Our target is a tlde1 domain-containing protein from an unclassified Sphingomonas.

Target sequence: MLLIQYYRRSGGLFLQQSDAKLPLGRGYSGTGSGRNNPDLSGVRNVGPIPSGRWLMRADVAASARFAKPVIGLEPLAGTATFGRSGFLVHGDNAAGDASRGCIVLSRGLRQVLSGLIAEGHDVLTVV

Starting minibinder: MKGKYSKKELIKMSEKLAEKTDEVEYKGQINEKNIKKLAKELFEILSGLSKSDFKEVLKRAKNYGKYEGLSPLEKILNKIRVFTRLTVIVLN

In silico complex, binder last:
Amino acid sequence: MLLIQYYRRSGGLFLQQSDAKLPLGRGYSGTGSGRNNPDLSGVRNVGPIPSGRWLMRADVAASARFAKPVIGLEPLAGTATFGRSGFLVHGDNAAGDASRGCIVLSRGLRQVLSGLIAEGHDVLTVV
Amino acid sequence: MKGKYSKKELIKMSEKLAEKTDEVEYKGQINEKNIKKLAKELFEILSGLSKSDFKEVLKRAKNYGKYEGLSPLEKILNKIRVFTRLTVIVLN
């Protein structure tokens, strides 16, 4: 019953088990007016990752330009994607504008997520 | 010095430590002073665990042992992050 949650408006990443809810850290998703703006999750290349349940896939080789680990995100049944695809969790760039819908997290946070995936906790709930 | 903490108290202490750890990273305040303070709080939580719970936390922590590309202080921060969460997971 471990829940891993990413909140689009705050960029907060949390673990929840029973009554305990622990912040893991913070990131962002989306660019410009769409950065951390759930109202624009339907807008390709602008809004944050859509809400719903996403399967986390560890150690994907999505792009050579992103430092490892890079985590793939695949929508689970019932998650509306608005025709958008190719979502990842990856690192930031120097400008702080590395997302057009992917979730940007620090390397340390991505390493923690990889450990959680290895323990069988591979569902991310985007809120 | 201190009596035993209840399971509920240890979980609450772990929640607060997680908040402090997040704040330190978010504000770019990863330095020796702040990391030592966080580490002391973690040690207090871990010292409150039963022998069997502590062993389980240590066993699980081995699965998170690769912190490539992090500075020494960032590695310590990540260890604090992991042990804090594992404590809550094991106590539940």

All structures and outcomes here are computed predictions, and none has been tested in the laboratory.

We begin with S14→D + E25→T + I89→K, and predicted binding is far worse than that of the starting sequence. Originally, binder S14 grazes target L22, E25 hydrogen-bonds to target S106, and I89 rests against target L2. A charge beside that leucine may be costly, but the candidate has no reliable pose to check.

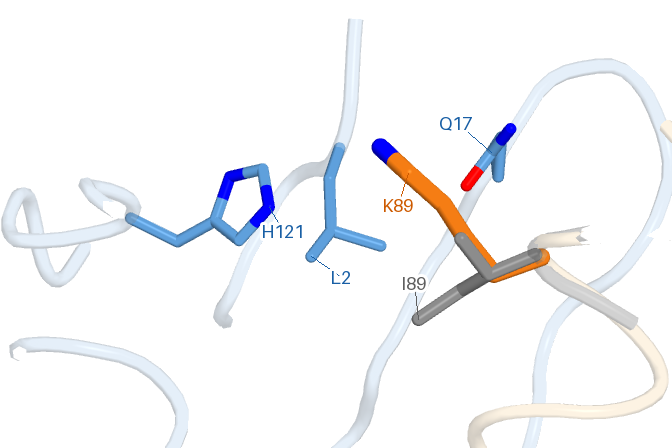
I89→K overlaid on the parent pose near target L2, Q17 and H121, with the old side chain gray, the new one orange and target residues blue. Dashes in these pictures mark polar contacts in a single prediction; only those that persist from model to model count as bonds in the text.

With E15→D + A18→V + E19→R, predicted binding deteriorates sharply. In the parent sequence, these first-helix positions lie along target A20, L22 and P23, with E15 hydrogen-bonding to the backbone of target K21. A shorter acid might fall short, and valine might crowd the fit.

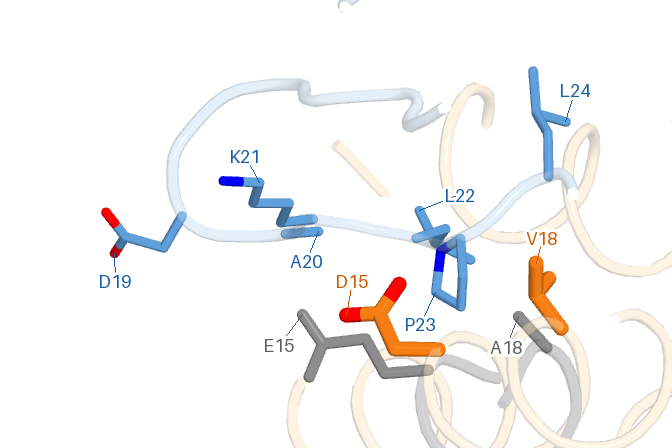
E15→D + A18→V overlaid on the parent pose, along target D19 to L24.

The K66→V candidate is predicted to be a weaker binder than the parent sequence. The loop lysine has no lasting target contact, while valine just brushes target Q111. Hydrogen bonds to target Q17 even appear elsewhere, so the contacts don't explain the loss.

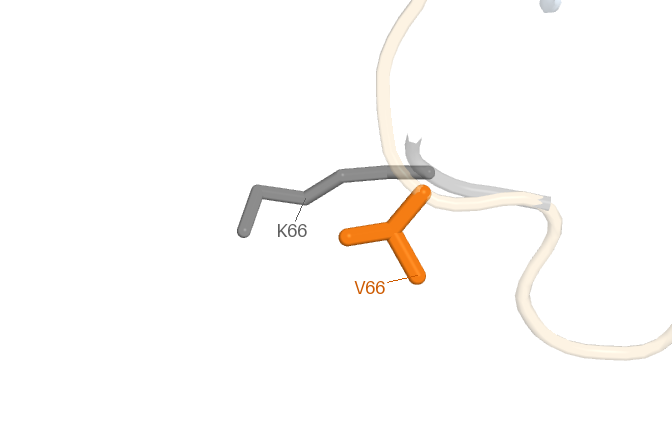
K66→V, with no target residue close enough to draw.

Predicted affinity following Y67→V + L70→R + I89→H turns out much lower. The parent's loop sets Y67 lightly against target Q111 and L70 against target R107 and G108. An arginine at 70 could repel target R107, although we can't separate the three mutations.

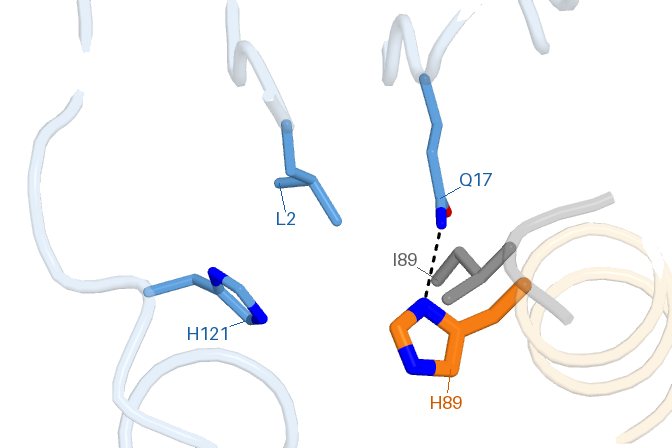
I89→H beside target L2, Q17 and H121.

After E19→D + Y26→I + E68→L, modelled binding is far worse than the parent's. Beforehand, binder E19 meets target P23, Y26 lies against target R26, and the backbone of E68 hydrogen-bonds to target Q111. Aromatic rings pair well with arginine, so losing the tyrosine is one plausible cause.

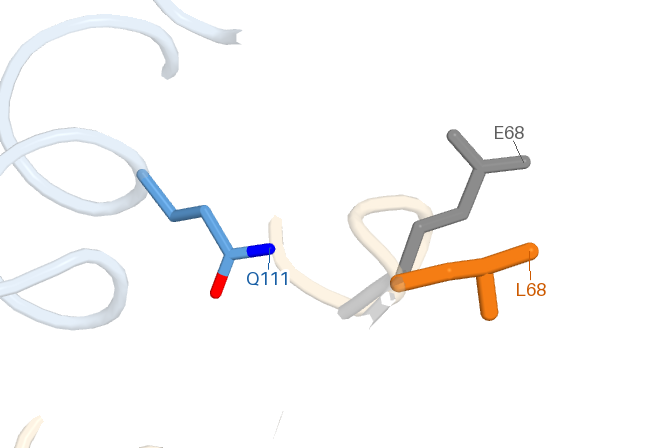
E68→L beside target Q111.

For L70→H alone, predicted binding falls steeply. Leucine offers a nonpolar surface to target R107 and G108, and with histidine no dependable complex emerges. A flat, more polar ring presumably fits this part of the target helix poorly.

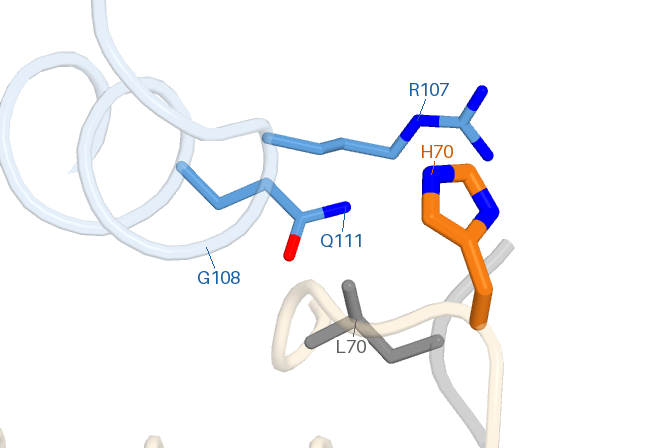
L70→H overlaid on the parent pose, near target R107, G108 and Q111.

The D22→E + G65→E + I89→M candidate is a far stronger binder by prediction, and becomes the parent sequence. Glutamate 22, one carbon longer than aspartate, keeps the salt bridge to target R26 and the contacts with target P23 and G25, and also reaches target L24. Methionine 89, on the fourth helix, trades target L2 for Q17, adding a hydrogen bond from its own backbone. E65 has no stable partner on the target. Elsewhere, binder E15 and R85 pick up target L22, and L70 gains target Q111. The contacts point to positions 22 and 89, but neither mutation is tested alone.

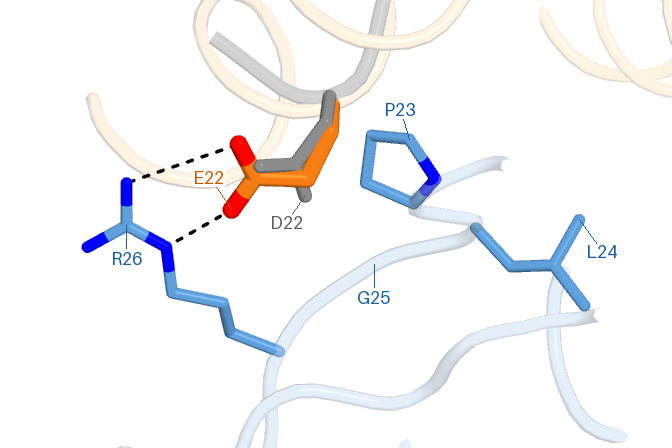
D22→E against target P23, L24, G25 and R26.

Following E15→N + E19→R + E68→K, computed affinity is much lower. The parent's glutamates touch the target stretch from A20 to P23 and, from the loop, target Q111. Replacing all three makes the binder considerably more positive, which may not suit a site bearing target K21, R26 and R107.

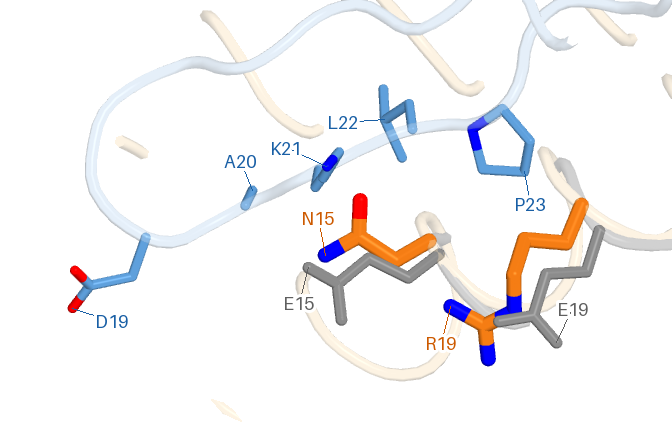
E15→N + E19→R overlaid on the parent pose, along target D19 to P23.

Predicted binding after N78→T is far worse than the parent's. Threonine still touches target G108, but asparagine's hydrogen bond to that glycine's backbone is gone, and binder E15 slips off target L22. Glycine leaves the backbone accessible, and the shorter threonine probably can't reach far enough to bond to it.

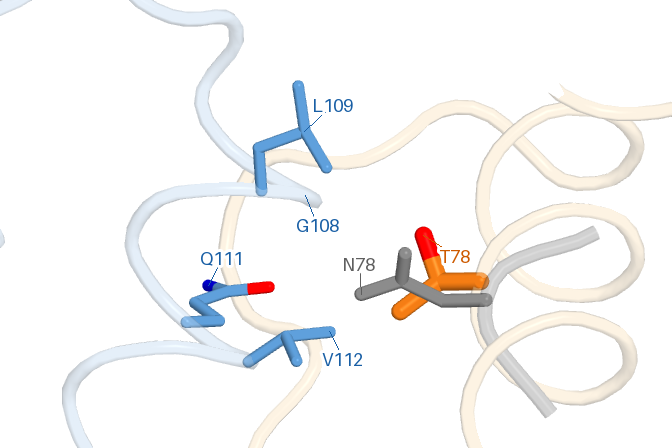
N78→T near target G108, L109, Q111 and V112.

With E15→W, modelled binding deteriorates. Tryptophan retains both the hydrogen bond to the backbone of target K21 and the contact with target L22, but gives up target A20. The large ring apparently gains nothing along this strand.

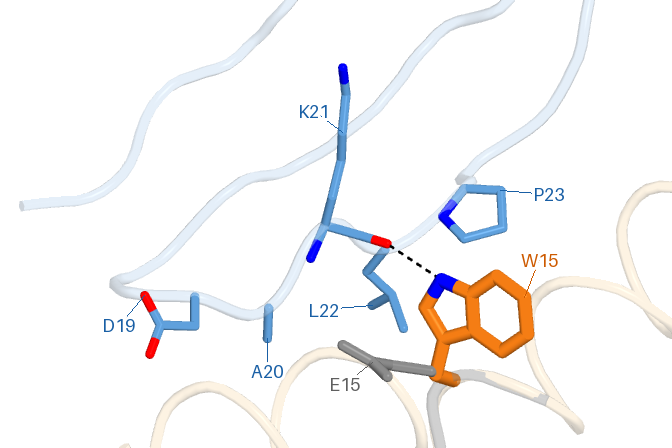
E15→W beside target A20, K21 and L22.

The E25→M + V82→R + N92→D candidate is expected to be a much weaker binder. Methionine can't reproduce E25's hydrogen bond to target S106. Arginine brings bulk and charge where V82 skims target V112, and aspartate lacks the amide that likely links N92 to the backbone of target Q17. Any of these could contribute.

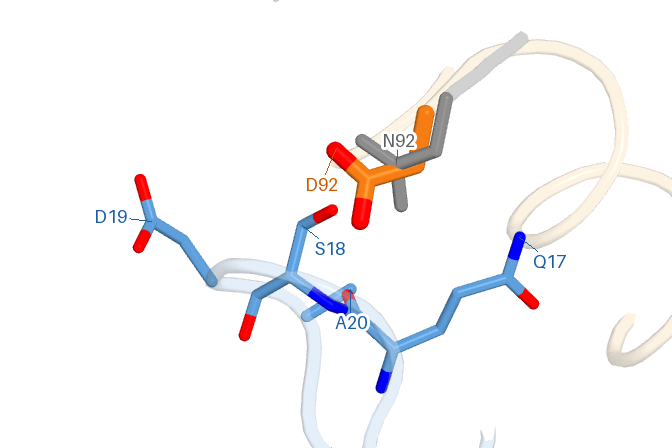
N92→D overlaid on the parent pose, near target Q17 to A20.

Predicted affinity following A18→M + E22→Q + Y67→F turns out far lower. Position 18 shifts from target L22 and P23 to P23 and L24. Neutral Q22 loses the salt bridge to target R26 and touches only G25 there, while binder N78 loses its hydrogen bond to target G108. F67 does settle against target Q111 and V112, but the losses seem to dominate.

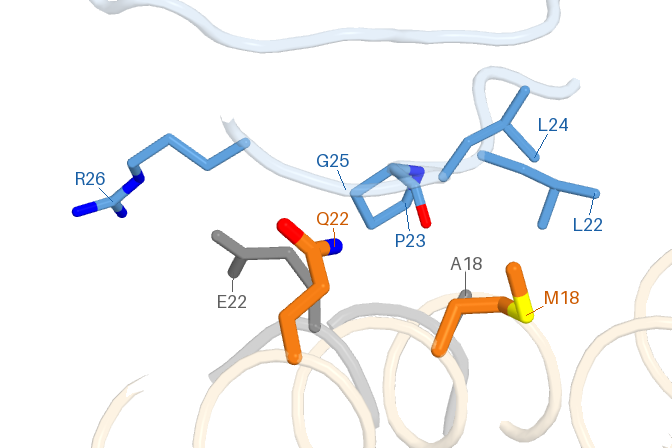
A18→M + E22→Q along target L22 to R26.

After R60→Y, computed binding is much worse than the parent's. Both side chains, on the third helix, only graze target E119, and binder L70 loses its contact with target Q111. That hardly explains so large a drop, though arginine may attract the glutamate from a distance.

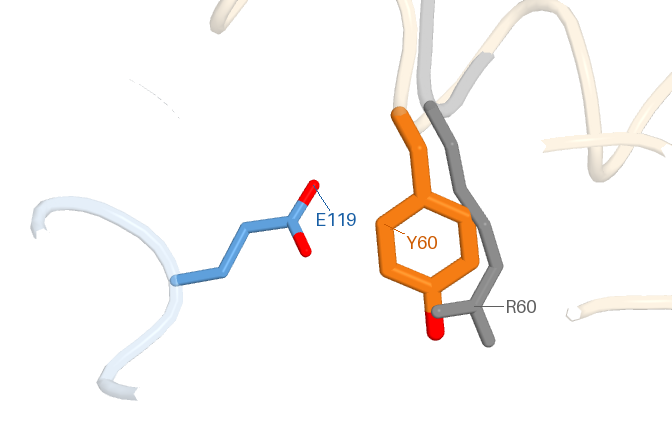
R60→Y near target E119.

For Y26→S + Y67→M + V82→T, predicted binding deteriorates badly. Serine removes the ring lying against target R26, while the other mutations alter glancing contacts with target Q111 and V112. No convincing pose results, so the loss of Y26 is again only a suspect.

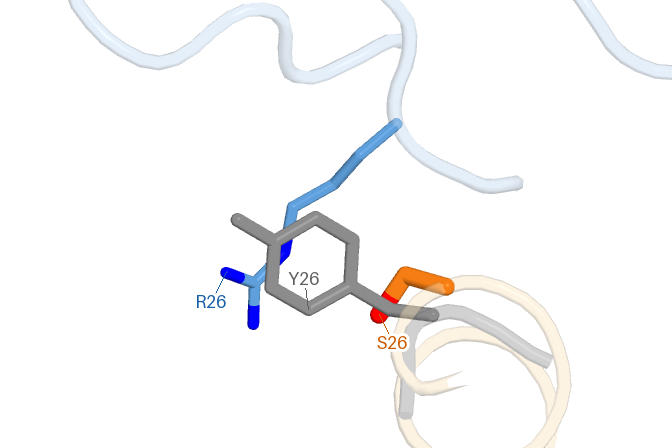
Y26→S overlaid on the parent pose, beside target R26.

The E22→K candidate is modelled as a far weaker binder. A positive side chain replaces the acid paired with target R26, presumably turning attraction into repulsion. Because this mutation stands alone, it makes a good case for an acid here.

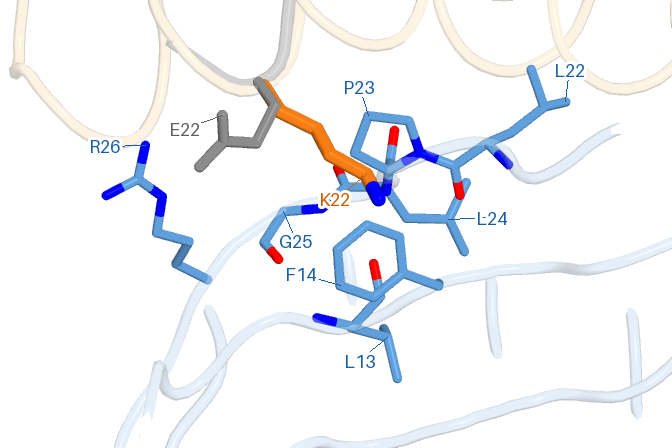
E22→K overlaid on the parent pose, near target P23 to R26.

Following E68→G, predicted affinity turns out higher, and we carry the glycine forward. The hydrogen bond to target Q111 survives because it comes from the binder's backbone. Next door, Y67 now nestles against target K68, P69 and Q111. Glycine allows backbone angles that other residues resist, which may help the loop seat its tyrosine.

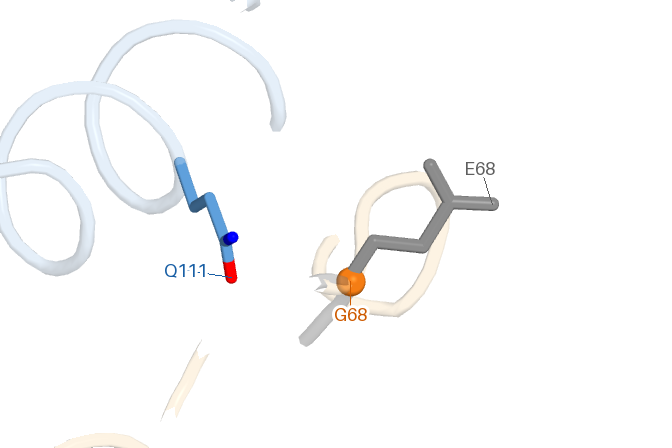
E68→G beside target Q111.

Expected binding after K51→E + N63→L + N78→H is far worse than that of this new parent sequence. In the parent, K51 makes no sustained target contact, N63 leans on target E119, and N78 hydrogen-bonds to target G108. Given the threonine result, position 78 is the likeliest cause.

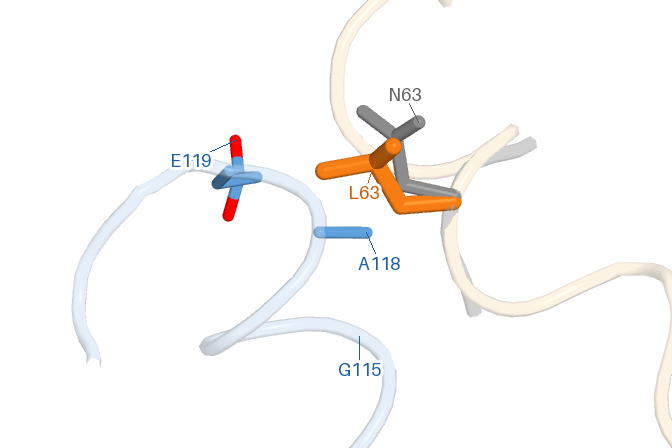
N63→L overlaid on the parent pose, near target G115, A118 and E119.

With E19→K + N63→L + R85→M, predicted binding improves, and all three mutations stay. Positions 19 and 63 still touch target P23 and E119, respectively. At 85, arginine contacts target L15 and forms a salt bridge with target E119; methionine gives up the bridge and sits among target L15, L24, V112 and L116. Binder R81 and M89 gain packing against target L24 and L116, respectively, although M89 packs less against target Q17 and E15 leaves target L22. A flexible nonpolar chain plausibly suits this hydrophobic patch, but the gain belongs to the trio. It also shows that L63 and a positive charge at 19, both seen in rejected candidates, can be accommodated.

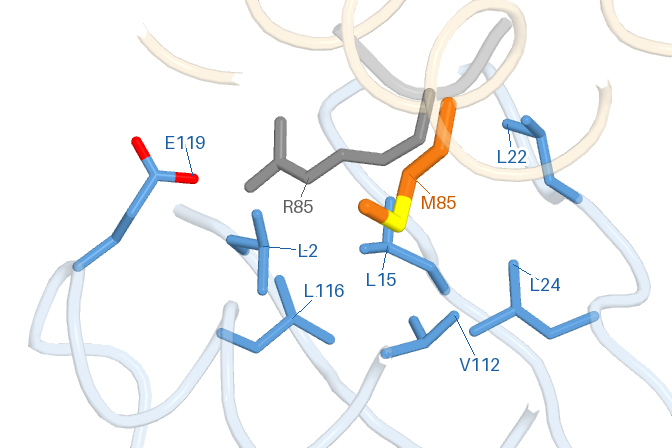
R85→M among target L15, L24, V112, L116 and E119.

The best design overall therefore carries E19→K + D22→E + N63→L + G65→E + E68→G + R85→M + I89→M. It is predicted to bind far better than the starting sequence, with a confidently modelled interface.

Final sequence: MKGKYSKKELIKMSEKLAKKTEEVEYKGQINEKNIKKLAKELFEILSGLSKSDFKEVLKRAKLYEKYGGLSPLEKILNKIRVFTMLTVMVLN

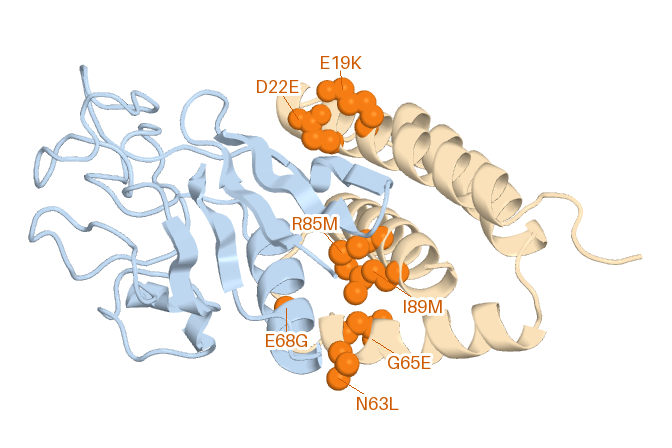
The final complex, with the target pale blue, the binder pale orange and the mutated side chains as orange spheres.

So what does this target want? On the binder's first helix, the predictions favor glutamate at 22 to pair with target R26, and glutamate over tryptophan at 15. Less directly, they support keeping a small A18, a hydrogen-bonding E25 and an aromatic Y26. In the loop, they favor glycine at 68, with Y67 lying against the target, and leucine at 70 beside target R107 and G108. They also favor arginine at 60 near target E119, asparagine at 78 for the backbone of target G108 and, as parts of combined mutations, methionines at 85 and 89 over the target's leucine-rich patch. What they argue against most clearly is a positive charge at 22, histidine at 70, tyrosine at 60, valine at 66, and giving up the hydrogen bond at 78.